# Side-chain chemistry of a minibinder against an Asp23/Gls24 family protein

An exposed strand edge beside a hydrophobic helix poses a double chemical problem: a binder must satisfy backbone hydrogen-bonding groups while fitting the nonpolar side chains around them. The Asp23/Gls24 family envelope stress response protein from Bacillaceae presented such a site to a 75-residue minibinder.

Target sequence: MDSQQILPLGMLCIAERTVTELVDMAIDEVPGVSKVVSKILEPFRRKRRKGIWIEEKEKGLVIHVNVIICNTTAILPTCITVQERIKECIESVIGLPVQSVCIRVEQLIKAYPS

Starting binder: SPPENIADYEFYVDPEDKIPSEEEEQEMIETMEELADLLRAEAEPLEMEMSVETNADGRKYVILRVRVDKANVNQ

Predicted starting complex, target first:
């Protein structure tokens, strides 16, 4: 259905690099998280945005982010922090609503000696 | 509304650009089972489901879907 898109496709294309940069910045501010690209987990093959995938939905953007979480004792709190930071950055800087941020943890770091 | 505190997460084990052997697939499953145990200690998840899926390239991956109430996440 053509009317299901909230944003014009051209608007999304213009904002993609900026959204990606804001997501990178938000992740860098959260300890124990690294952004990663996974070829196997990308839902489609047109990916130039390493580890980030954006959907337009009725209530706003749905942002998918692939991460590695390096500290095994705070996984869900870290995910929550990343989601909040990404949503805050995008909504305040770009002004587009963010419906949700989906965190995909692509590599579980096994607790080695530490 | 309770939905505002409900979060869904997906966790993946990535086979690094190859088709995993049966042994590697089992290691991926075991890694995900260890994650599931860690998450239960963190949050008492409302739902938790593991599956093995195949992407478009024929590569298998293991996904753990988790639904939590964020108020129950230990911080």
């Amino acid at each position: 259905m053509d009317s299901q898109q909230i944003l014009p496709l051209g608007m999304l294309c213009i904002a993609e690099r900026t959204v990606t940069e804001l997501v990178d910045m938000a992740i860098d501010e959260v300890p124990g998280v690294s952004k990663v690209v996974s070829k196997i987990l990308e839902p489609f093959r047109r990916k130039r945005r390493k580890g980030i995938w954006i959907e337009e939905k009725e209530k706003g953007l749905v942002i998918h982010v692939n991460v590695i979480i390096c500290n095994t004792t705070a996984i869900l709190p870290t995910c929550i922090t990343v989601q909040e930071r990404i949503k805050e950055c995008i909504e305040s800087v770009i002004g587009l609503p963010v419906q949700s941020v989906c965190i995909r943890v692509e590599q579980l770091i096994k607790a080695y000696p530490s | 509304s309770p939905p505002e505190n409900i979060a869904d997460y997906e966790f993946y084990v990535d086979p690094e650009d190859k088709i995993p052997s049966e042994e590697e697939e089992q290691e991926m499953i075991e890694t995900m089972e260890e994650l599931a145990d860690l998450l239960r200690a963190e949050a008492e998840p409302l739902e938790m489901e593991m599956s093995v899926e195949t992407n478009a390239d024929g590569r298998k991956y293991v996904i753990l879907r988790v639904r939590v109430d964020k108020a129950n996440v230990n911080q």

All structures and outcomes described here were computed, and no affinity was measured. In the starting model, the binder's first strand paired with target Val105, while its first helix and C-terminal loop lay against the target helix beginning at Ile75. Each step introduced mutations into the current lead, initially the starting design, and was judged against it.

## The paired strand and the target helix

In step 1, the Phe11Leu and Tyr61Phe mutations severely compromised predicted affinity. Binder Phe11 had rested against target Ile75, Cys79 and Val105, whereas binder Tyr61 had no persistent contact. The variant could not be placed reliably. Leucine may have underfilled the hydrophobic patch, although its effect was not isolated.

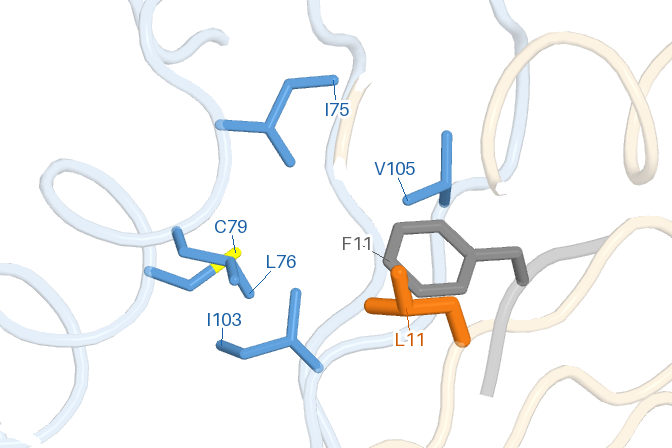
Phe11Leu beside target Ile75, Cys79 and Val105, with the old side chain gray, the new one orange and target residues blue. These views use one predicted model apiece and draw its polar contacts as dashes; the text follows the consensus of the predictions, so the two can differ.

Variant Lys70Arg/Val73Phe, in step 2, was modelled as a much poorer binder. Both original loop residues had touched target Ile80, and the valine also met Leu76 and Pro77. No dependable binding mode emerged, perhaps because the larger groups crowded the helix.

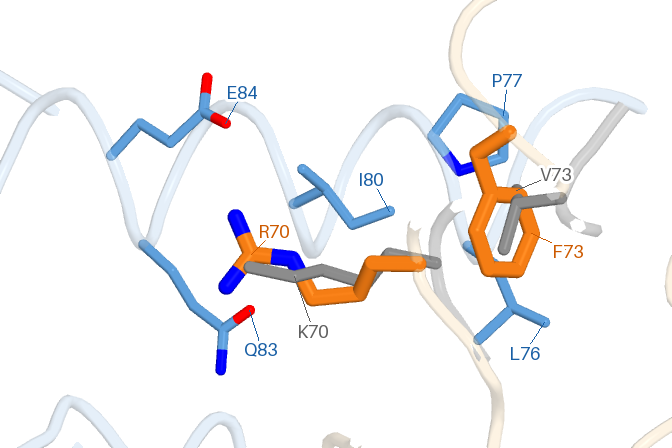
Val73Phe and Lys70Arg, superimposed on the earlier design's pose, near target Leu76, Pro77 and Ile80.

With Tyr12Asp and Glu42Ala in step 3, the target was predicted to find the binder a looser partner. Binder Tyr12 had lain against target Arg104, and binder Glu42 had hydrogen-bonded to the backbone of target Ala74, Ile75 and Leu76. A carboxylate suits the free amide groups at a helix's beginning. Either loss could have mattered, and the new arrangement was uncertain.

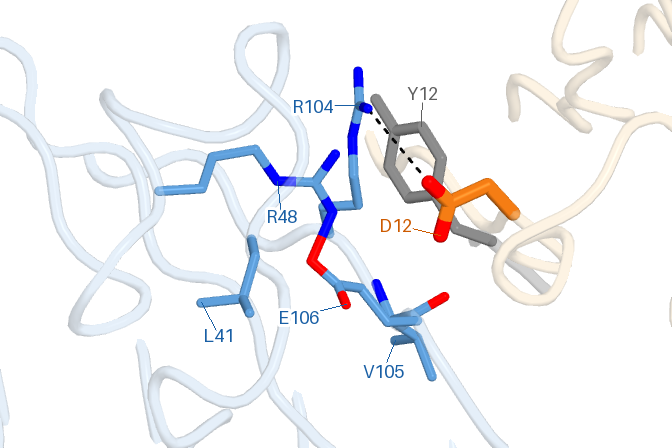
Tyr12Asp near target Arg104, Val105 and Glu106.

Computed affinity following Glu42Val and Asn74His, in step 4, decreased sharply. Binder Asn74 had only grazed target Pro77, so the likelier cause was valine's inability to cap the target helix as glutamate had. The variant's own contacts could not be assigned.

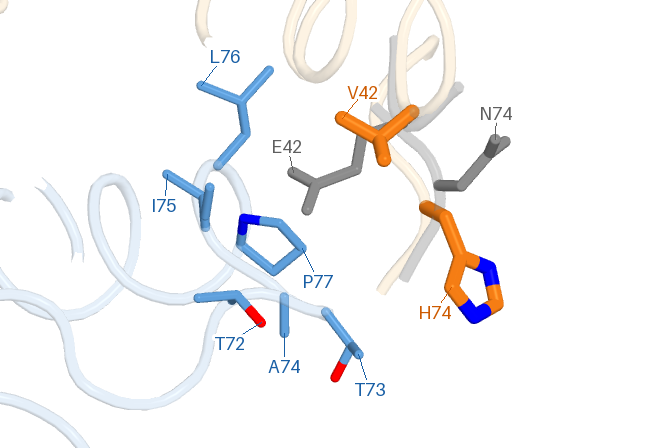
Glu42Val and Asn74His beside target Thr72 through Pro77.

In step 5, the Tyr12Thr and Leu39Tyr mutations greatly weakened predicted binding. Threonine removed the ring beside target Arg104, while tyrosine put a larger, partly polar group where leucine had met target Ile75 and Leu76. No trustworthy complex was obtained, and the effects could not be separated.

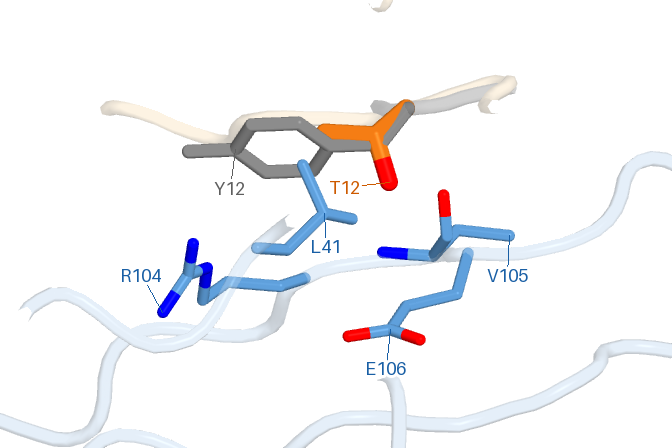
Tyr12Thr, overlaid on the earlier design's pose, near target Leu41 and Arg104.

Variant Glu42Asp/Lys70Ala, in step 6, behaved computationally as a compromised binder. Aspartate kept the charge but shortened the reach toward the target backbone, and alanine lacked the long chain that had met target Ile80. Either might explain the uncertain placement. The starting design remained the current lead.

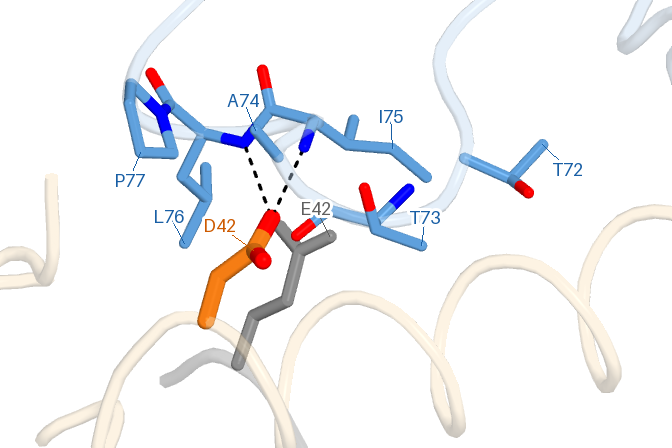
Glu42Asp beside target Ala74, Ile75 and Leu76.

## The strand's flanks and the helix cap

Given Asp14Leu and Pro45Ile in step 7, the binder became a tighter predicted partner. Binder Asp14 had hydrogen-bonded to target Ser38 but sat near the like charge of target Glu106. Leucine instead nestled against target Ile40 and Glu106, plausibly exchanging repulsion for nonpolar contact. Binder Ile45 brushed target Leu76 and may also have contributed. Both mutations were carried forward.

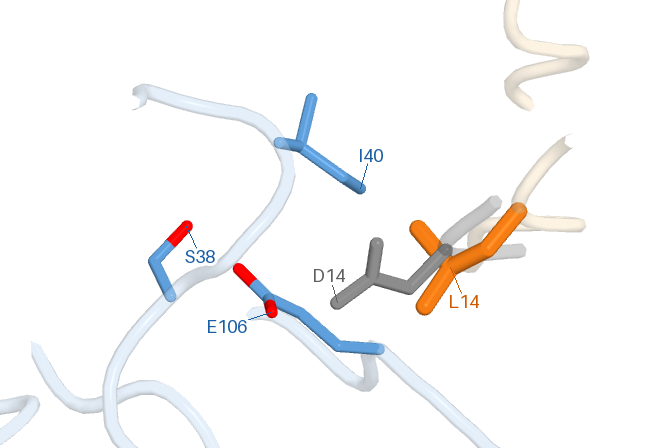
Asp14Leu among target Ser38, Ile40 and Glu106.

Expected affinity after Phe11Ser and Asn74Tyr, in step 8, fell steeply. Binder Phe11 had covered target Ile75 and Val105, while the asparagine was marginal, and the variant had no reliable orientation. Together with step 1, this suggested a need for hydrophobic bulk at binder position 11.

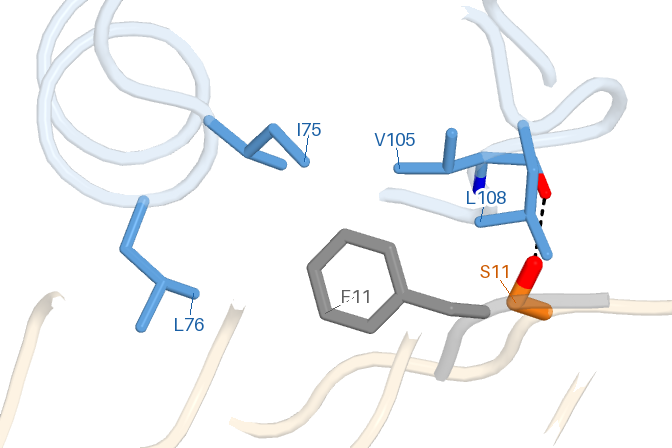
Phe11Ser near target Ile75, Val105 and Leu108.

In step 9, the Tyr12Trp and Leu35Gly mutations lowered predicted affinity. Tryptophan preserved strand pairing and contact with target Arg104, but lost tyrosine's hydrogen bond to it. Glycine nearly abandoned target Leu108 and may have destabilized the binder helix. A salt bridge from binder Glu34 to target Lys110 also disappeared.

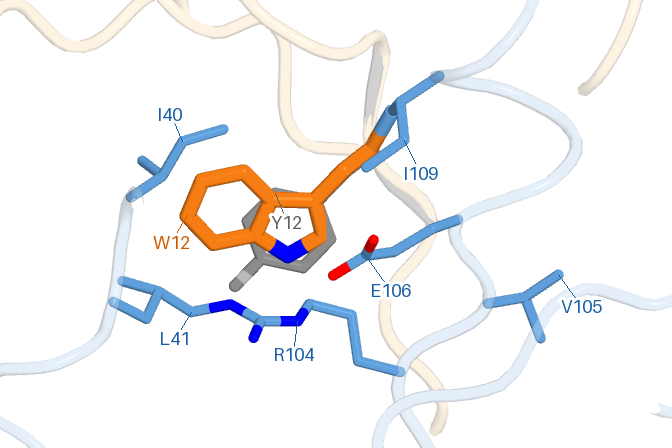
Tyr12Trp near target Leu41, Arg104 and Glu106.

Variant Leu39Phe/Glu42Asp, in step 10, was predicted to be a severely compromised binder. Phenylalanine retained leucine's partners, target Ile75 and Leu76. Aspartate lost the hydrogen bonds to their backbone and scarcely reached target Thr73. The missing cap offered the clearest explanation, although the bulkier ring could have helped displace it.

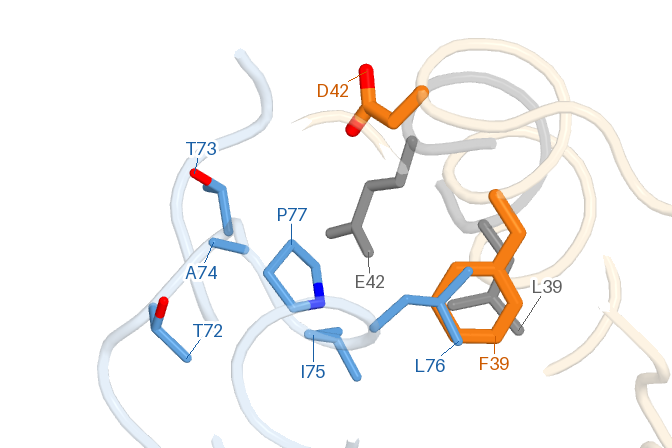
Glu42Asp and Leu39Phe near target Thr73, Ile75 and Leu76.

With Glu10Tyr and Glu42Lys in step 11, the target was expected to find the binder a far looser partner. Tyrosine forfeited a salt bridge to target Arg104, and its backbone paired with target Ile103 instead of Val105 as the binder shifted. Lysine made no lasting contact, consistent with a positive charge being ill suited to a helix's amino end.

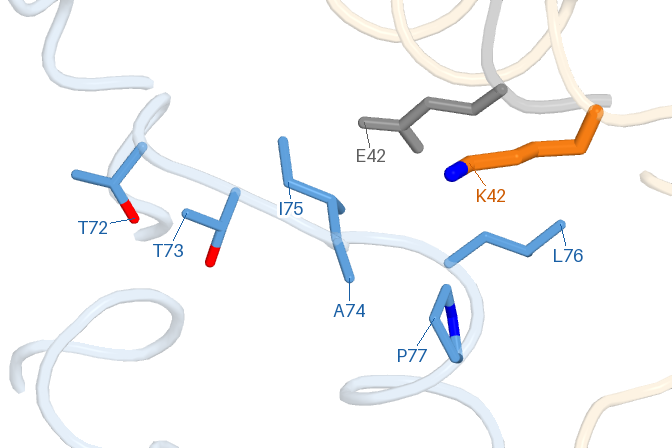
Glu42Lys beside target Ala74, Ile75 and Leu76.

Modelled affinity following Glu42Asp and Asn55Gln, in step 12, decreased. Aspartate bonded to the backbone of target Ile75 but no longer to Leu76, and glutamate's packing was lost. Binder Gln55 gained contact with target Leu41. Every aspartate variant at binder position 42 had thus fared worse, suggesting that charge without reach was insufficient.

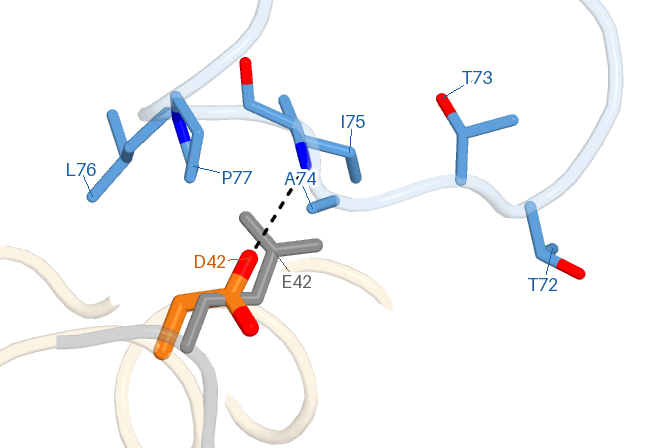
Glu42Asp alongside target Thr72 through Pro77.

## The helix face and the target's Ile40 loop

In step 13, the Tyr9Phe and Leu35Ile mutations boosted predicted affinity. Binder Phe9 gave up a hydrogen bond to target Gln83 but added Ile80 to its packing against Leu76, Cys79 and Gln83. Binder Ile35 still met target Leu108. New backbone hydrogen bonds linked binder Asp8 to target Gln83 and binder Glu10 to target Ile103, suggesting a better-seated strand. Both mutations entered the current lead.

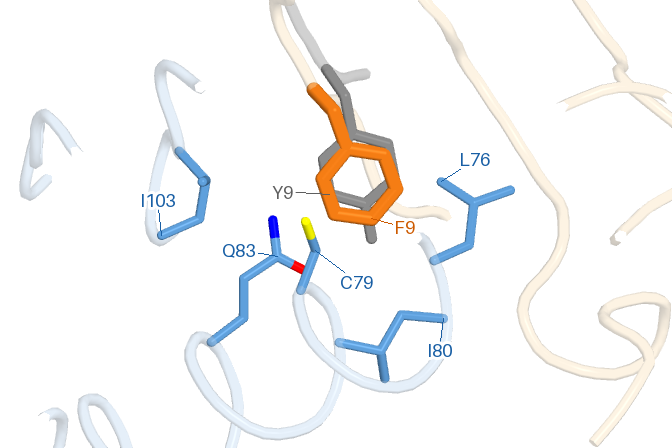
Tyr9Phe among target Leu76, Cys79, Ile80 and Gln83.

Variant Ser1Asp/Val73Ser, in step 14, was modelled as a weaker binder. Binder Asp1 gained a salt bridge to target Lys59, but serine only skimmed target Ile80, where valine had covered both Pro77 and Ile80. The lost hydrophobic contact probably outweighed an ion pair at the chain's end.

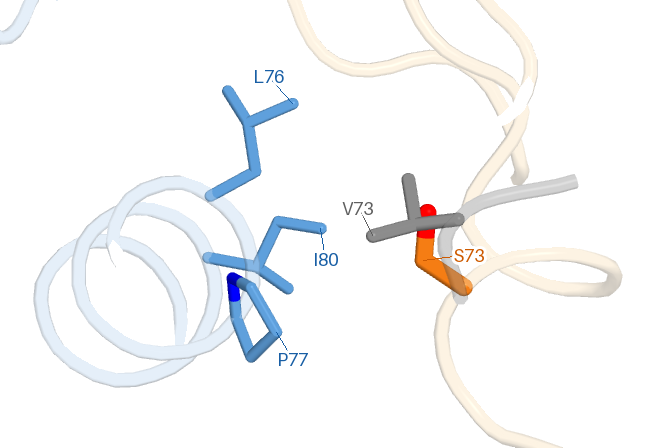
Val73Ser near target Leu76, Pro77 and Ile80.

Once Leu14Glu and Pro15Ile were introduced in step 15, the binder became a much looser predicted partner. Both original residues had leaned on target Ile40, and the leucine also met Leu41 and Glu106. Neither replacement maintained contact. Restoring a negative charge near target Glu106 may have repelled the loop, while removing proline may have loosened it.

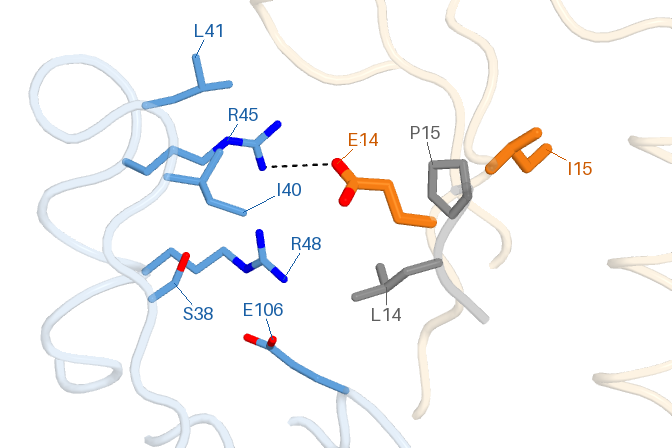
Leu14Glu and Pro15Ile near target Ile40, Leu41 and Glu106.

Computed affinity after Leu39Met and Arg59Lys, in step 16, declined. Methionine kept leucine's contacts with target Ile75 and Leu76, and lysine lost only a glancing contact with target Ile40. Packing elsewhere was both gained and lost, so the contacts did not clearly explain the result.

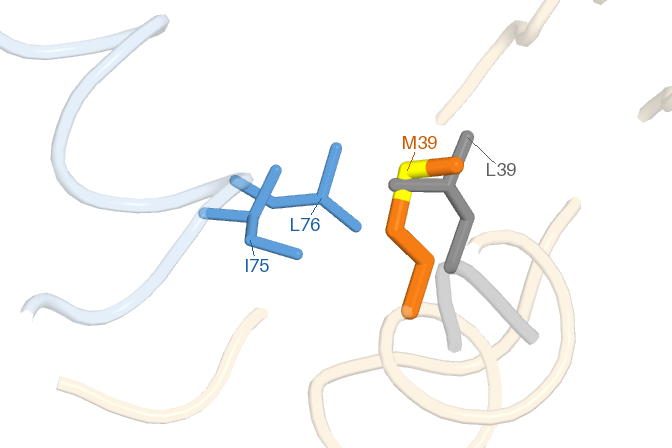
Leu39Met beside target Ile75 and Leu76.

In step 17, the Tyr12Phe and Arg59Tyr mutations raised predicted affinity. Binder Phe12 preserved strand pairing and contact with target Leu41 and Arg104. Binder Tyr59 settled against target Ile40, which arginine had hardly reached, and binder Asn55 gained a hydrogen bond to that residue's backbone. Fuller engagement of this loop was a plausible cause, though neither mutation was tested alone. Both were retained.

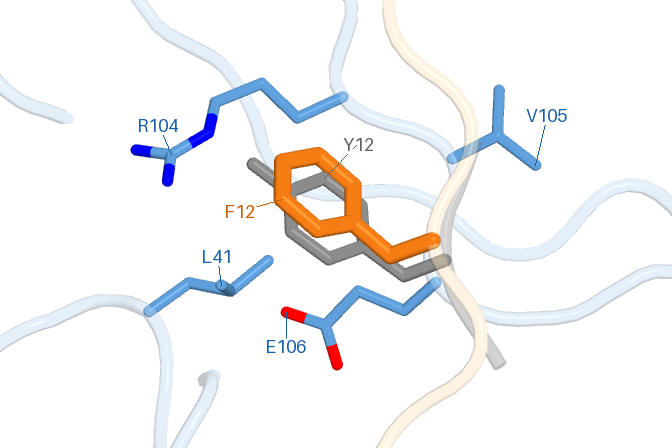
Tyr12Phe near target Leu41, Arg104 and Val105.

## The interface as a whole

The best design combined Tyr9Phe, Tyr12Phe, Asp14Leu, Leu35Ile, Pro45Ile and Arg59Tyr. It had a confidently modelled interface and was predicted to bind far better than the starting design.

Final binder: SPPENIADFEFFVLPEDKIPSEEEEQEMIETMEEIADLLRAEAEILEMEMSVETNADGYKYVILRVRVDKANVNQ

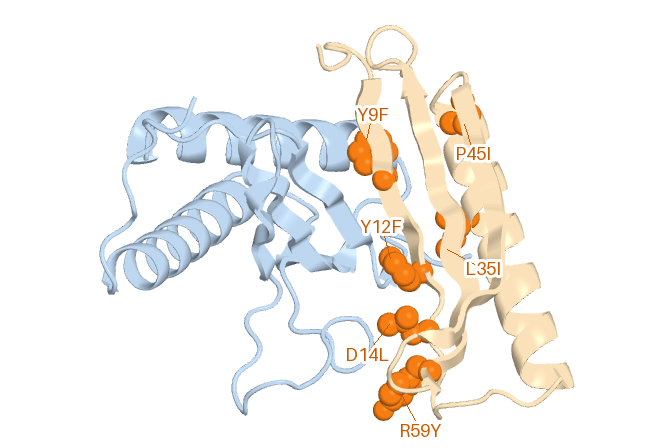
The final complex, with the target pale blue, the binder pale orange and side chains differing from the start as orange spheres.

The predictions favored a binder strand paired with target Ile103 and Val105, carrying phenylalanines at positions 9, 11 and 12 and a glutamate at position 10 opposite target Arg104. On the binder helix, they favored Glu42 to cap the target helix, leucine at position 39 against target Ile75 and Leu76, and a branched aliphatic residue at position 35 against target Leu108. At the margins, binder Leu14, Pro15 and Tyr59 covered target Ile40, while binder Lys70 and Val73 met target Ile80, the lysine also pairing with target Glu84.

Because mutations came in pairs, these individual preferences remained inferences. Within that limit, the predictions favored avoiding any tested replacement of binder Glu42, nonaromatic residues at positions 11 and 12, an acid at position 14, glycine at position 35, aromatic residues or methionine at position 39, and either serine or phenylalanine at position 73.